A lone histidine on a strand, set among helices and loops, is the landmark of this site on the target, a bacterial PTS sugar transporter subunit IIA.

Target sequence: MKLNEILVREACVVDMKARTKKEALRELSEVLAGSVKGLDGAGLLDMLLEREKLGTTAMGDGIAIPHARIEALERLLASFGRSRQGVDFDSVDGKPTHLFFLLVAPGREGSAHLLTLARLSRMLSSPEFRSKLLDVESNDDFFRVLEEEESRQ

Starting binder, a 93-residue minibinder: SKKKKKKEIEKELEEIKKELKEQFDAVKDIVDDEEKEEFKEIIKELIDLFDKKKKKLEKGKYENAFNFVMELLTEMIELLKEAKKKKEEEKEE

Predicted starting complex, target first:
Amino acid sequence: MKLNEILVREACVVDMKARTKKEALRELSEVLAGSVKGLDGAGLLDMLLEREKLGTTAMGDGIAIPHARIEALERLLASFGRSRQGVDFDSVDGKPTHLFFLLVAPGREGSAHLLTLARLSRMLSSPEFRSKLLDVESNDDFFRVLEEEESRQ
Amino acid sequence: SKKKKKKEIEKELEEIKKELKEQFDAVKDIVDDEEKEEFKEIIKELIDLFDKKKKKLEKGKYENAFNFVMELLTEMIELLKEAKKKKEEEKEE
């Protein structure tokens, strides 16, 4: 499954304003819910915060992949966020998080969710890809960078 | 200490990896070919992710990164168990 197919273009936020974990999750949740009919933004935020209590989804190197399951969701959805100033997201390396991939899965379907999380983690291990994402200036720019990276496999 | 904690995390991940293989072997011949290939692909990606994180273990601050990998591996194990249970129930009916 390609990220381009699950990413909600209008919900990507290349200029995030949040400074804290809760603010970042709220910002991403509200924009995604505003772009997806029937998605409850407050409910999504609650599920994301509940998931973070099990352990931060910040992975180091300025990356987080917040994720949750929403029972009523019919398909896997994702969005991207970039914070130039960084967010205090409880990263294991103690540094701010700048790149966010929000992933939201249907309640009873876990396999695509797992594959996507694993592939995202692998792609984001590339310093070159991370550097390109830090430099995007618009949602269109983000999708161009993503498509180039996905064509490299 | 940090060294002891990393060794315990590493051992736990190796045990989960072993269980993942056992659970896949238990279900691979009773699910259809499409589902079998999907499971193989996910398992391969999870193991590759684990191996990359293991290479960086000596750098110290891995606890949350390994917790992320442990979460994914554990979810995959539960998915395999549920697939097996579902197929066994279908046979009995």

That histidine is the target's His67. Nearby, a target helix displays Leu114, Leu115, Leu117 and Ala118 alongside Arg119 and Arg122, with Ser111 in the loop just before it. The starting binder met this surface with its second and fourth helices.

All structures, and all calls on whether binding rose, fell or held, came from computation rather than measurement. Each variant was built on and compared with the reference, meaning the best design up to that point.

## Variant 1: Glu71→Phe

Glu71→Phe gave a predicted loss of affinity. On the binder's fourth helix, Glu71 had formed a salt bridge with the target's Arg51 and a hydrogen bond to His67. Phenylalanine could make neither and only lay against Arg51, which probably did not repay the missing polar contacts. The starting design remained the reference.

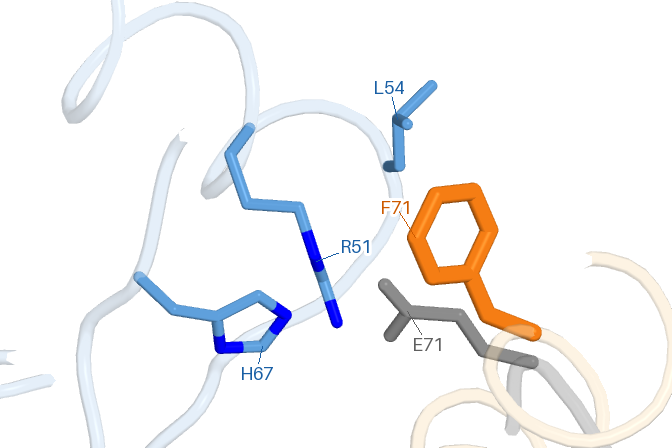
Glu71→Phe near the target's Arg51, Leu54 and His67, with the old side chain gray, the new one orange and target residues blue. Here and below, any dashes link polar atoms that lie close in one sampled model; a bond that most other predictions lack is treated as absent in the text.

## Variant 2: Lys52→Ile

Lys52→Ile was computed to be positive for binding. This binder loop lysine had only grazed the target's Arg122 and Ser125, whereas isoleucine packed against Arg122. An arginine has a hydrocarbon stem that suits a nonpolar neighbor, and removing a nearby positive charge may also have helped. This became the reference.

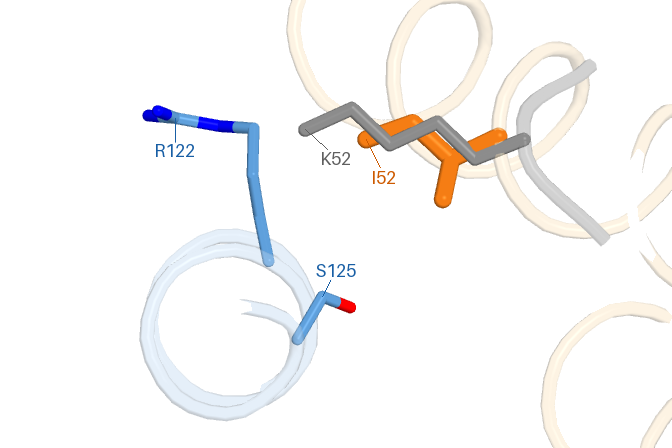
Lys52→Ile beside the target's Arg122 and Ser125.

## Variant 3: Glu38→Ser, Leu46→Tyr, Tyr62→Phe, Glu75→Asn

With Glu38→Ser, Leu46→Tyr, Tyr62→Phe and Glu75→Asn, the binder's predicted hold loosened sharply. No reliable binding arrangement emerged, so only the old contacts could be read. The binder's Glu38, Tyr62 and Glu75 had hydrogen-bonded to the target's Ser111, Asp61 and His113 respectively, and Glu75 had also paired with Arg69. Leu46 had just brushed the target's Ala118. Disturbing several polar contacts together was plausibly too much, but no single substitution could be blamed. The reference stayed.

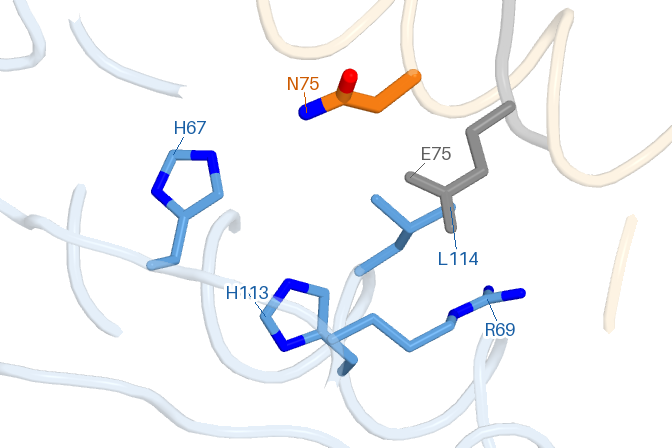
Glu75→Asn with the target's His67, Arg69, His113 and Leu114.

## Variant 4: Glu45→Pro

The modelled outcome of Glu45→Pro was a loss of target engagement. From the binder's second helix, Glu45 had lain across the target's Leu115 and Arg119 and formed salt bridges with Arg119 and Arg122. Proline touched only Ala118, the binder shifted, and its Glu41, Leu49 and Ile52 each lost a packing contact. Proline both removes the charge and tends to kink a helix, and either could have contributed. It was not kept.

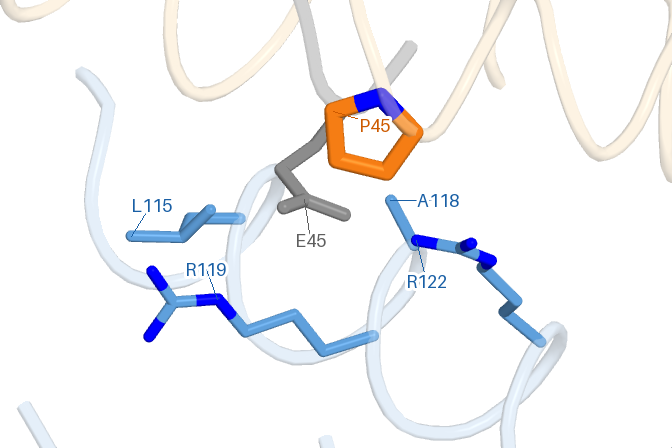
Glu45→Pro facing the target's Leu115, Ala118, Arg119 and Arg122.

## Variant 5: Glu75→Ile

Glu75→Ile lowered predicted affinity. Isoleucine preserved this fourth-helix position's packing on the target's Leu114, but gave up the salt bridge to Arg69 and the contacts with His113. Gains at the binder's Leu46 and Asn64 did not make up the difference, suggesting that the carboxylate mattered here. The reference was unchanged.

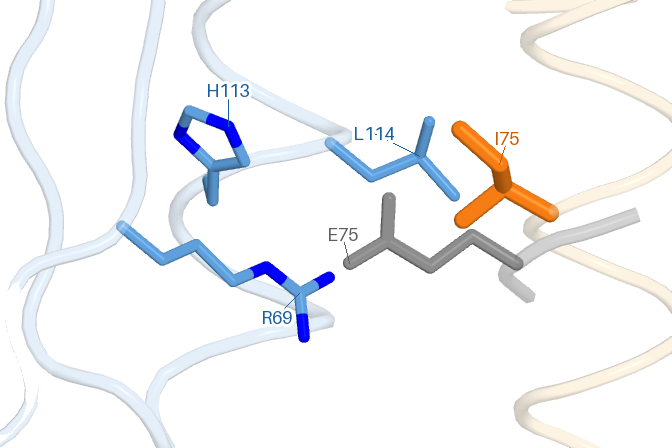
Glu75→Ile among the target's Arg69, His113 and Leu114.

## Variant 6: Leu49→Tyr, Lys53→Asn, Glu71→Asp, Leu79→Pro

Together, Leu49→Tyr, Lys53→Asn, Glu71→Asp and Leu79→Pro were computed to be strongly negative for binding. The binder could not be placed with confidence. Its Leu49 had rested on the target's Ala118 and Ser121, and its Leu79 on Gly110 and Ser111, while Lys53 had been marginal. Tyrosine may have crowded the first patch, proline may have distorted the fourth helix, and the shorter aspartate may have fallen short of the target's Arg51. These possibilities could not be separated, and the set was dropped.

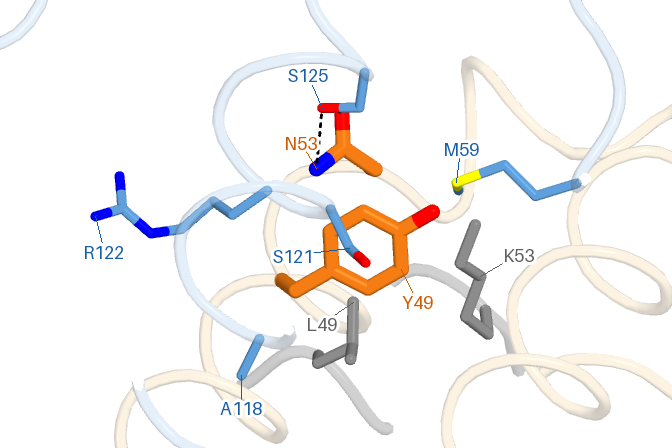
Leu49→Tyr and Lys53→Asn near the target's Met59, Ala118, Ser121, Arg122 and Ser125.

## Variant 7: Ile42→Thr, Asn64→Asp

With Ile42→Thr and Asn64→Asp, the modelled grip on the target tightened. On the binder's second helix, Thr42 kept isoleucine's packing on the target's Ser111 and Leu115, reached Leu114, and added a hydrogen bond to Ser111. Threonine's methyl and hydroxyl suit such a boundary between leucines and a serine. The binder's Glu38, Phe39 and Met76 also gained contacts with that serine.

The binder's Asp64 sat against the target's Val92 just as asparagine had. The contacts therefore pointed toward threonine, but neither substitution was tested alone. Both were carried forward.

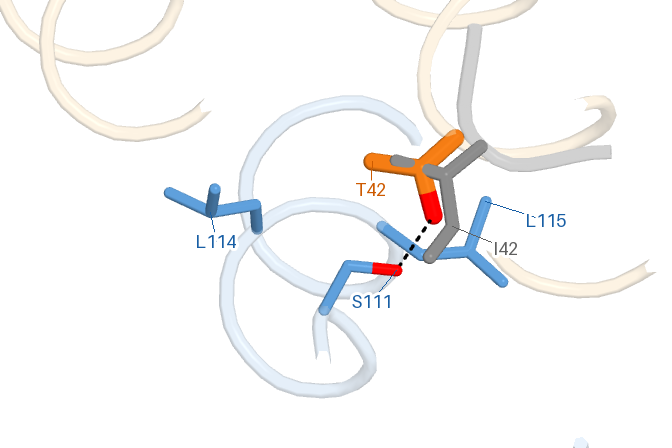
Ile42→Thr against the target's Ser111, Leu114 and Leu115.

## Variant 8: Lys56→Arg, Leu79→Val

Lys56→Arg with Leu79→Val made no real difference to predicted engagement. Arginine, on the binder's third helix, maintained lysine's salt bridge with the target's Asp61. The smaller valine still met the target's Ser111 and traded Leu114 for Gly110. Both substitutions preserved the local chemistry, which probably explained the tie. Neither was adopted here.

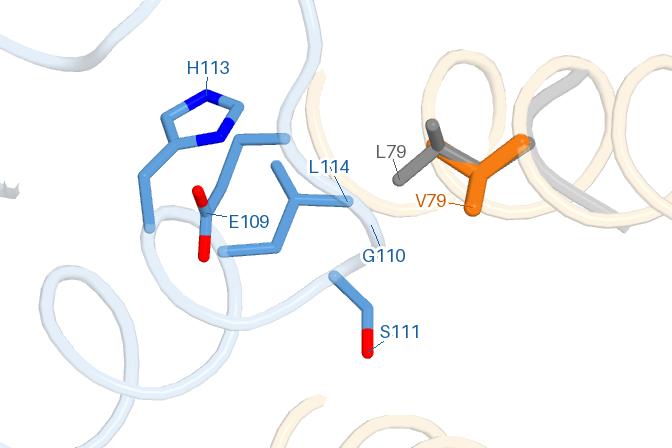
Leu79→Val beside the target's Glu109, Gly110, Ser111, His113 and Leu114.

## Variant 9: Glu38→Lys, Glu75→Gln

Pairing Glu38→Lys with Glu75→Gln reduced predicted affinity. The binder's Glu38 had hydrogen-bonded to the target's Ser111 side chain and to the backbone of Ser111 and Ala112. A carboxylate suits the exposed backbone NH groups at the start of a helix, whereas lysine hardly made contact. The binder's Gln75, like isoleucine before it, kept the target's Leu114 but lost Arg69 and His113. Either acid's removal could have been costly, and the reference stood.

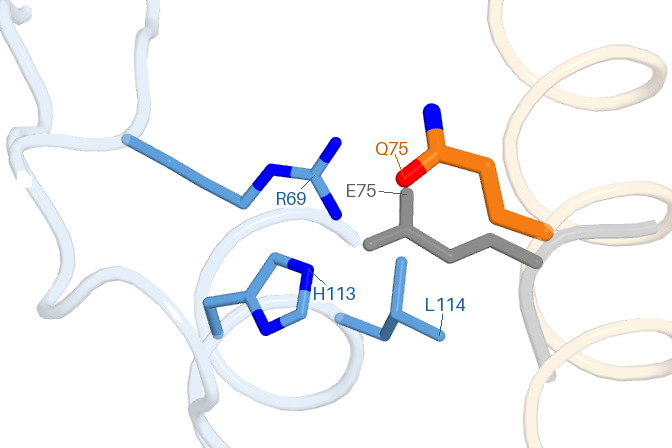
Glu75→Gln with the target's Arg69, His113 and Leu114.

## Variant 10: Thr42→Leu, Glu45→Leu

Thr42→Leu plus Glu45→Leu was computed to be far worse for binding. The binder's Leu42 still packed on the target's Leu114 and Leu115 but left Ser111, and neighboring Glu38 and Phe39 lost contacts with that serine too. The binder's Leu45 met only the target's Ala118, with both arginine salt bridges gone. Extra hydrophobicity apparently could not replace the polar contacts bordering the leucine patch. The pair was discarded.

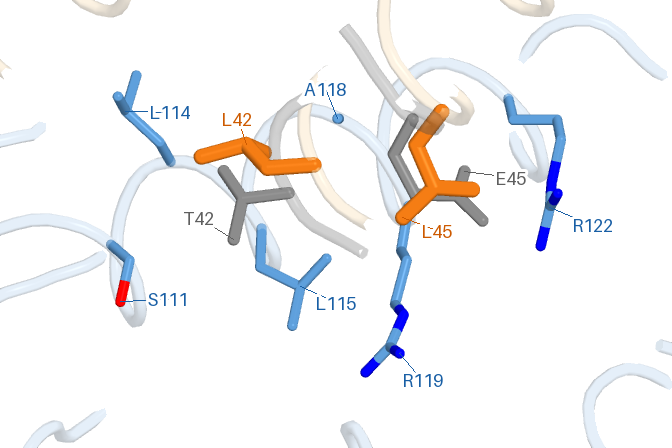
Thr42→Leu and Glu45→Leu along the target's Ser111, Leu114, Leu115, Ala118, Arg119 and Arg122.

## Variant 11: Glu41→Ala, Glu45→Phe, Asp64→Ser, Glu71→Lys

With Glu41→Ala, Glu45→Phe, Asp64→Ser and Glu71→Lys, the expected hold weakened greatly. The binder docked differently, and the salt bridges its three glutamates had made with the target's Arg119, Arg122 and Arg51 disappeared. Its Ala41 and Ser64 made only glancing contact, Phe45 settled on the target's Met59, Ala118 and Ser121, and Lys71 lay against the like-charged Arg51. Removing four acids opposite an arginine-rich surface was the likely problem, though their individual shares were unknown. None was kept.

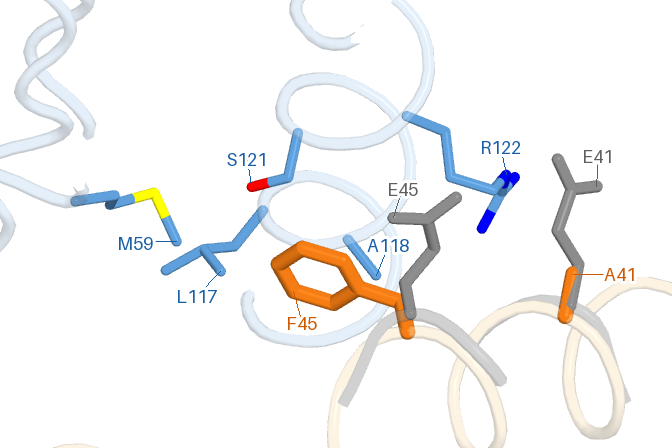
Glu41→Ala and Glu45→Phe near the target's Met59, Leu117, Ala118, Ser121 and Arg122, with the old binder laid onto the new pose.

## Variant 12: Asp25→Asn, Glu71→Tyr

Asp25→Asn with Glu71→Tyr left modelled engagement about level. Position 25, on the binder's first helix, had no stable target contact in either form. The binder's Tyr71 replaced the salt bridge to the target's Arg51 with a hydrogen bond and packed on both Arg51 and His67, apparently an even trade. The reference did not change.

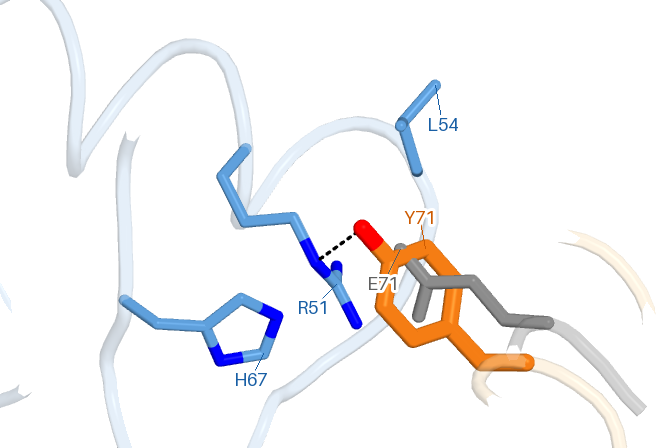
Glu71→Tyr near the target's Arg51, Leu54 and His67.

## Variant 13: Glu71→Tyr

Glu71→Tyr alone gave predicted affinity on a par with the reference. The tyrosine packed against the target's Arg51 and His67 and hydrogen-bonded to both. Its hydroxyl may explain why it was tolerated where phenylalanine was not, although the two were tested on different references. As in the previous variant, the binder's Glu75 lost its hydrogen bond to the target's His113 with no net penalty. The reference was retained.

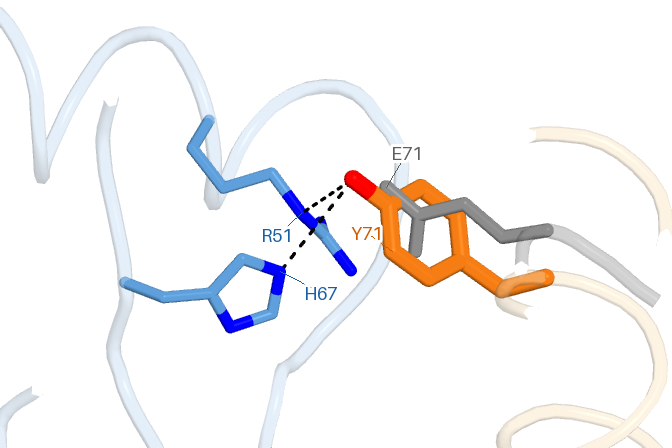
Glu71→Tyr with the target's Arg51 and His67.

## Variant 14: Phe39→Tyr, Lys56→Arg, Ala65→Phe, Glu71→Tyr

The combination of Phe39→Tyr, Lys56→Arg, Ala65→Phe and Glu71→Tyr was computed to favor binding. On the binder's fourth helix, Ala65 had lacked a lasting contact, but Phe65 packed on the target's Met59 and formed a backbone-to-backbone hydrogen bond with it. Methionine's flexible, nonpolar side chain is a good partner for an aromatic ring.

The binder's Tyr39 stayed on the target's Ser111, and its Tyr71 packed on Arg51 and Leu54, this time without hydrogen bonds. The binder's Arg56 let go of the target's Asp61, which paired with the binder's Lys53 instead. Phe65 was a plausible source of the gain, but was never isolated. All four entered the reference.

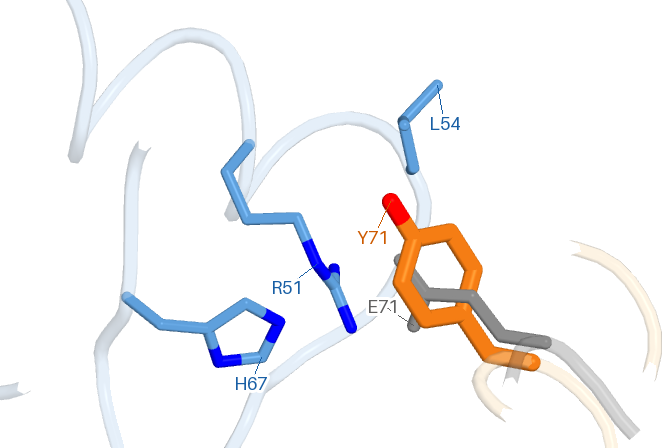
Glu71→Tyr against the target's Arg51, Leu54 and His67.

## Variant 15: Leu13→Ile, Glu22→Lys

With Leu13→Ile and Glu22→Lys, the predicted hold strengthened. Both positions lay on the binder's first helix, with no consistent target contact before or after, so direct contacts did not explain the result. Elsewhere, the binder's Asp48 and Tyr62 gained hydrogen bonds to the target's Arg122 and Asp61 respectively, and its Ile52 reached Ser125. The binder's Glu45 and Lys53 lost their salt bridges to those same two residues, Arg122 and Asp61. Both substitutions were kept.

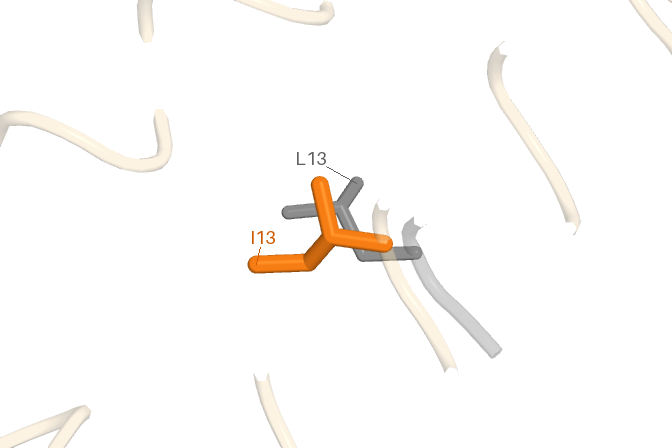
Leu13→Ile, with no target residue close enough to be drawn.

## What the predictions favor

Variant 15 was the best design overall, with a confidently modelled interface and far better predicted binding than the start. It carried Leu13→Ile, Glu22→Lys, Phe39→Tyr, Ile42→Thr, Lys52→Ile, Lys56→Arg, Asn64→Asp, Ala65→Phe and Glu71→Tyr.

Final binder: SKKKKKKEIEKEIEEIKKELKKQFDAVKDIVDDEEKEEYKETIKELIDLFDIKKKRLEKGKYEDFFNFVMYLLTEMIELLKEAKKKKEEEKEE

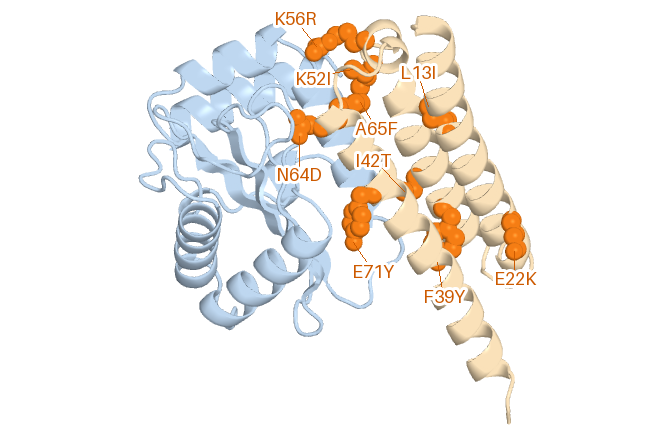
The whole final complex, with the target pale blue, the binder pale orange and side chains that differ from the start as orange spheres.

The predictions favored a nonpolar center with polar edges. The binder's Leu46, Leu49, Leu72 and Met76 covered the target helix from Leu114 to Ala118, and its Phe65 and Phe68 covered Met59. At one end, binder Glu38 and Thr42 supplied hydrogen bonds to the target's Ser111. At the other, nonpolar Ile52 did better than lysine beside the target's Arg122.

Acids were favored near the target's arginines. The binder's Glu41 finished paired with Arg119, and its Glu75 with Arg51 in place of Arg69. Every variant that replaced binder Glu45 or Glu75 fared worse, although Glu45 ended with only its packing on the target's Leu115, so its salt bridges may not be the whole explanation. Binder position 71 accepted glutamate or tyrosine.

The models argued against proline in the contacting helices, phenylalanine at binder position 71, trading away the hydrogen bonds to the target's Ser111, and stripping acids from the binder's face to make it more hydrophobic.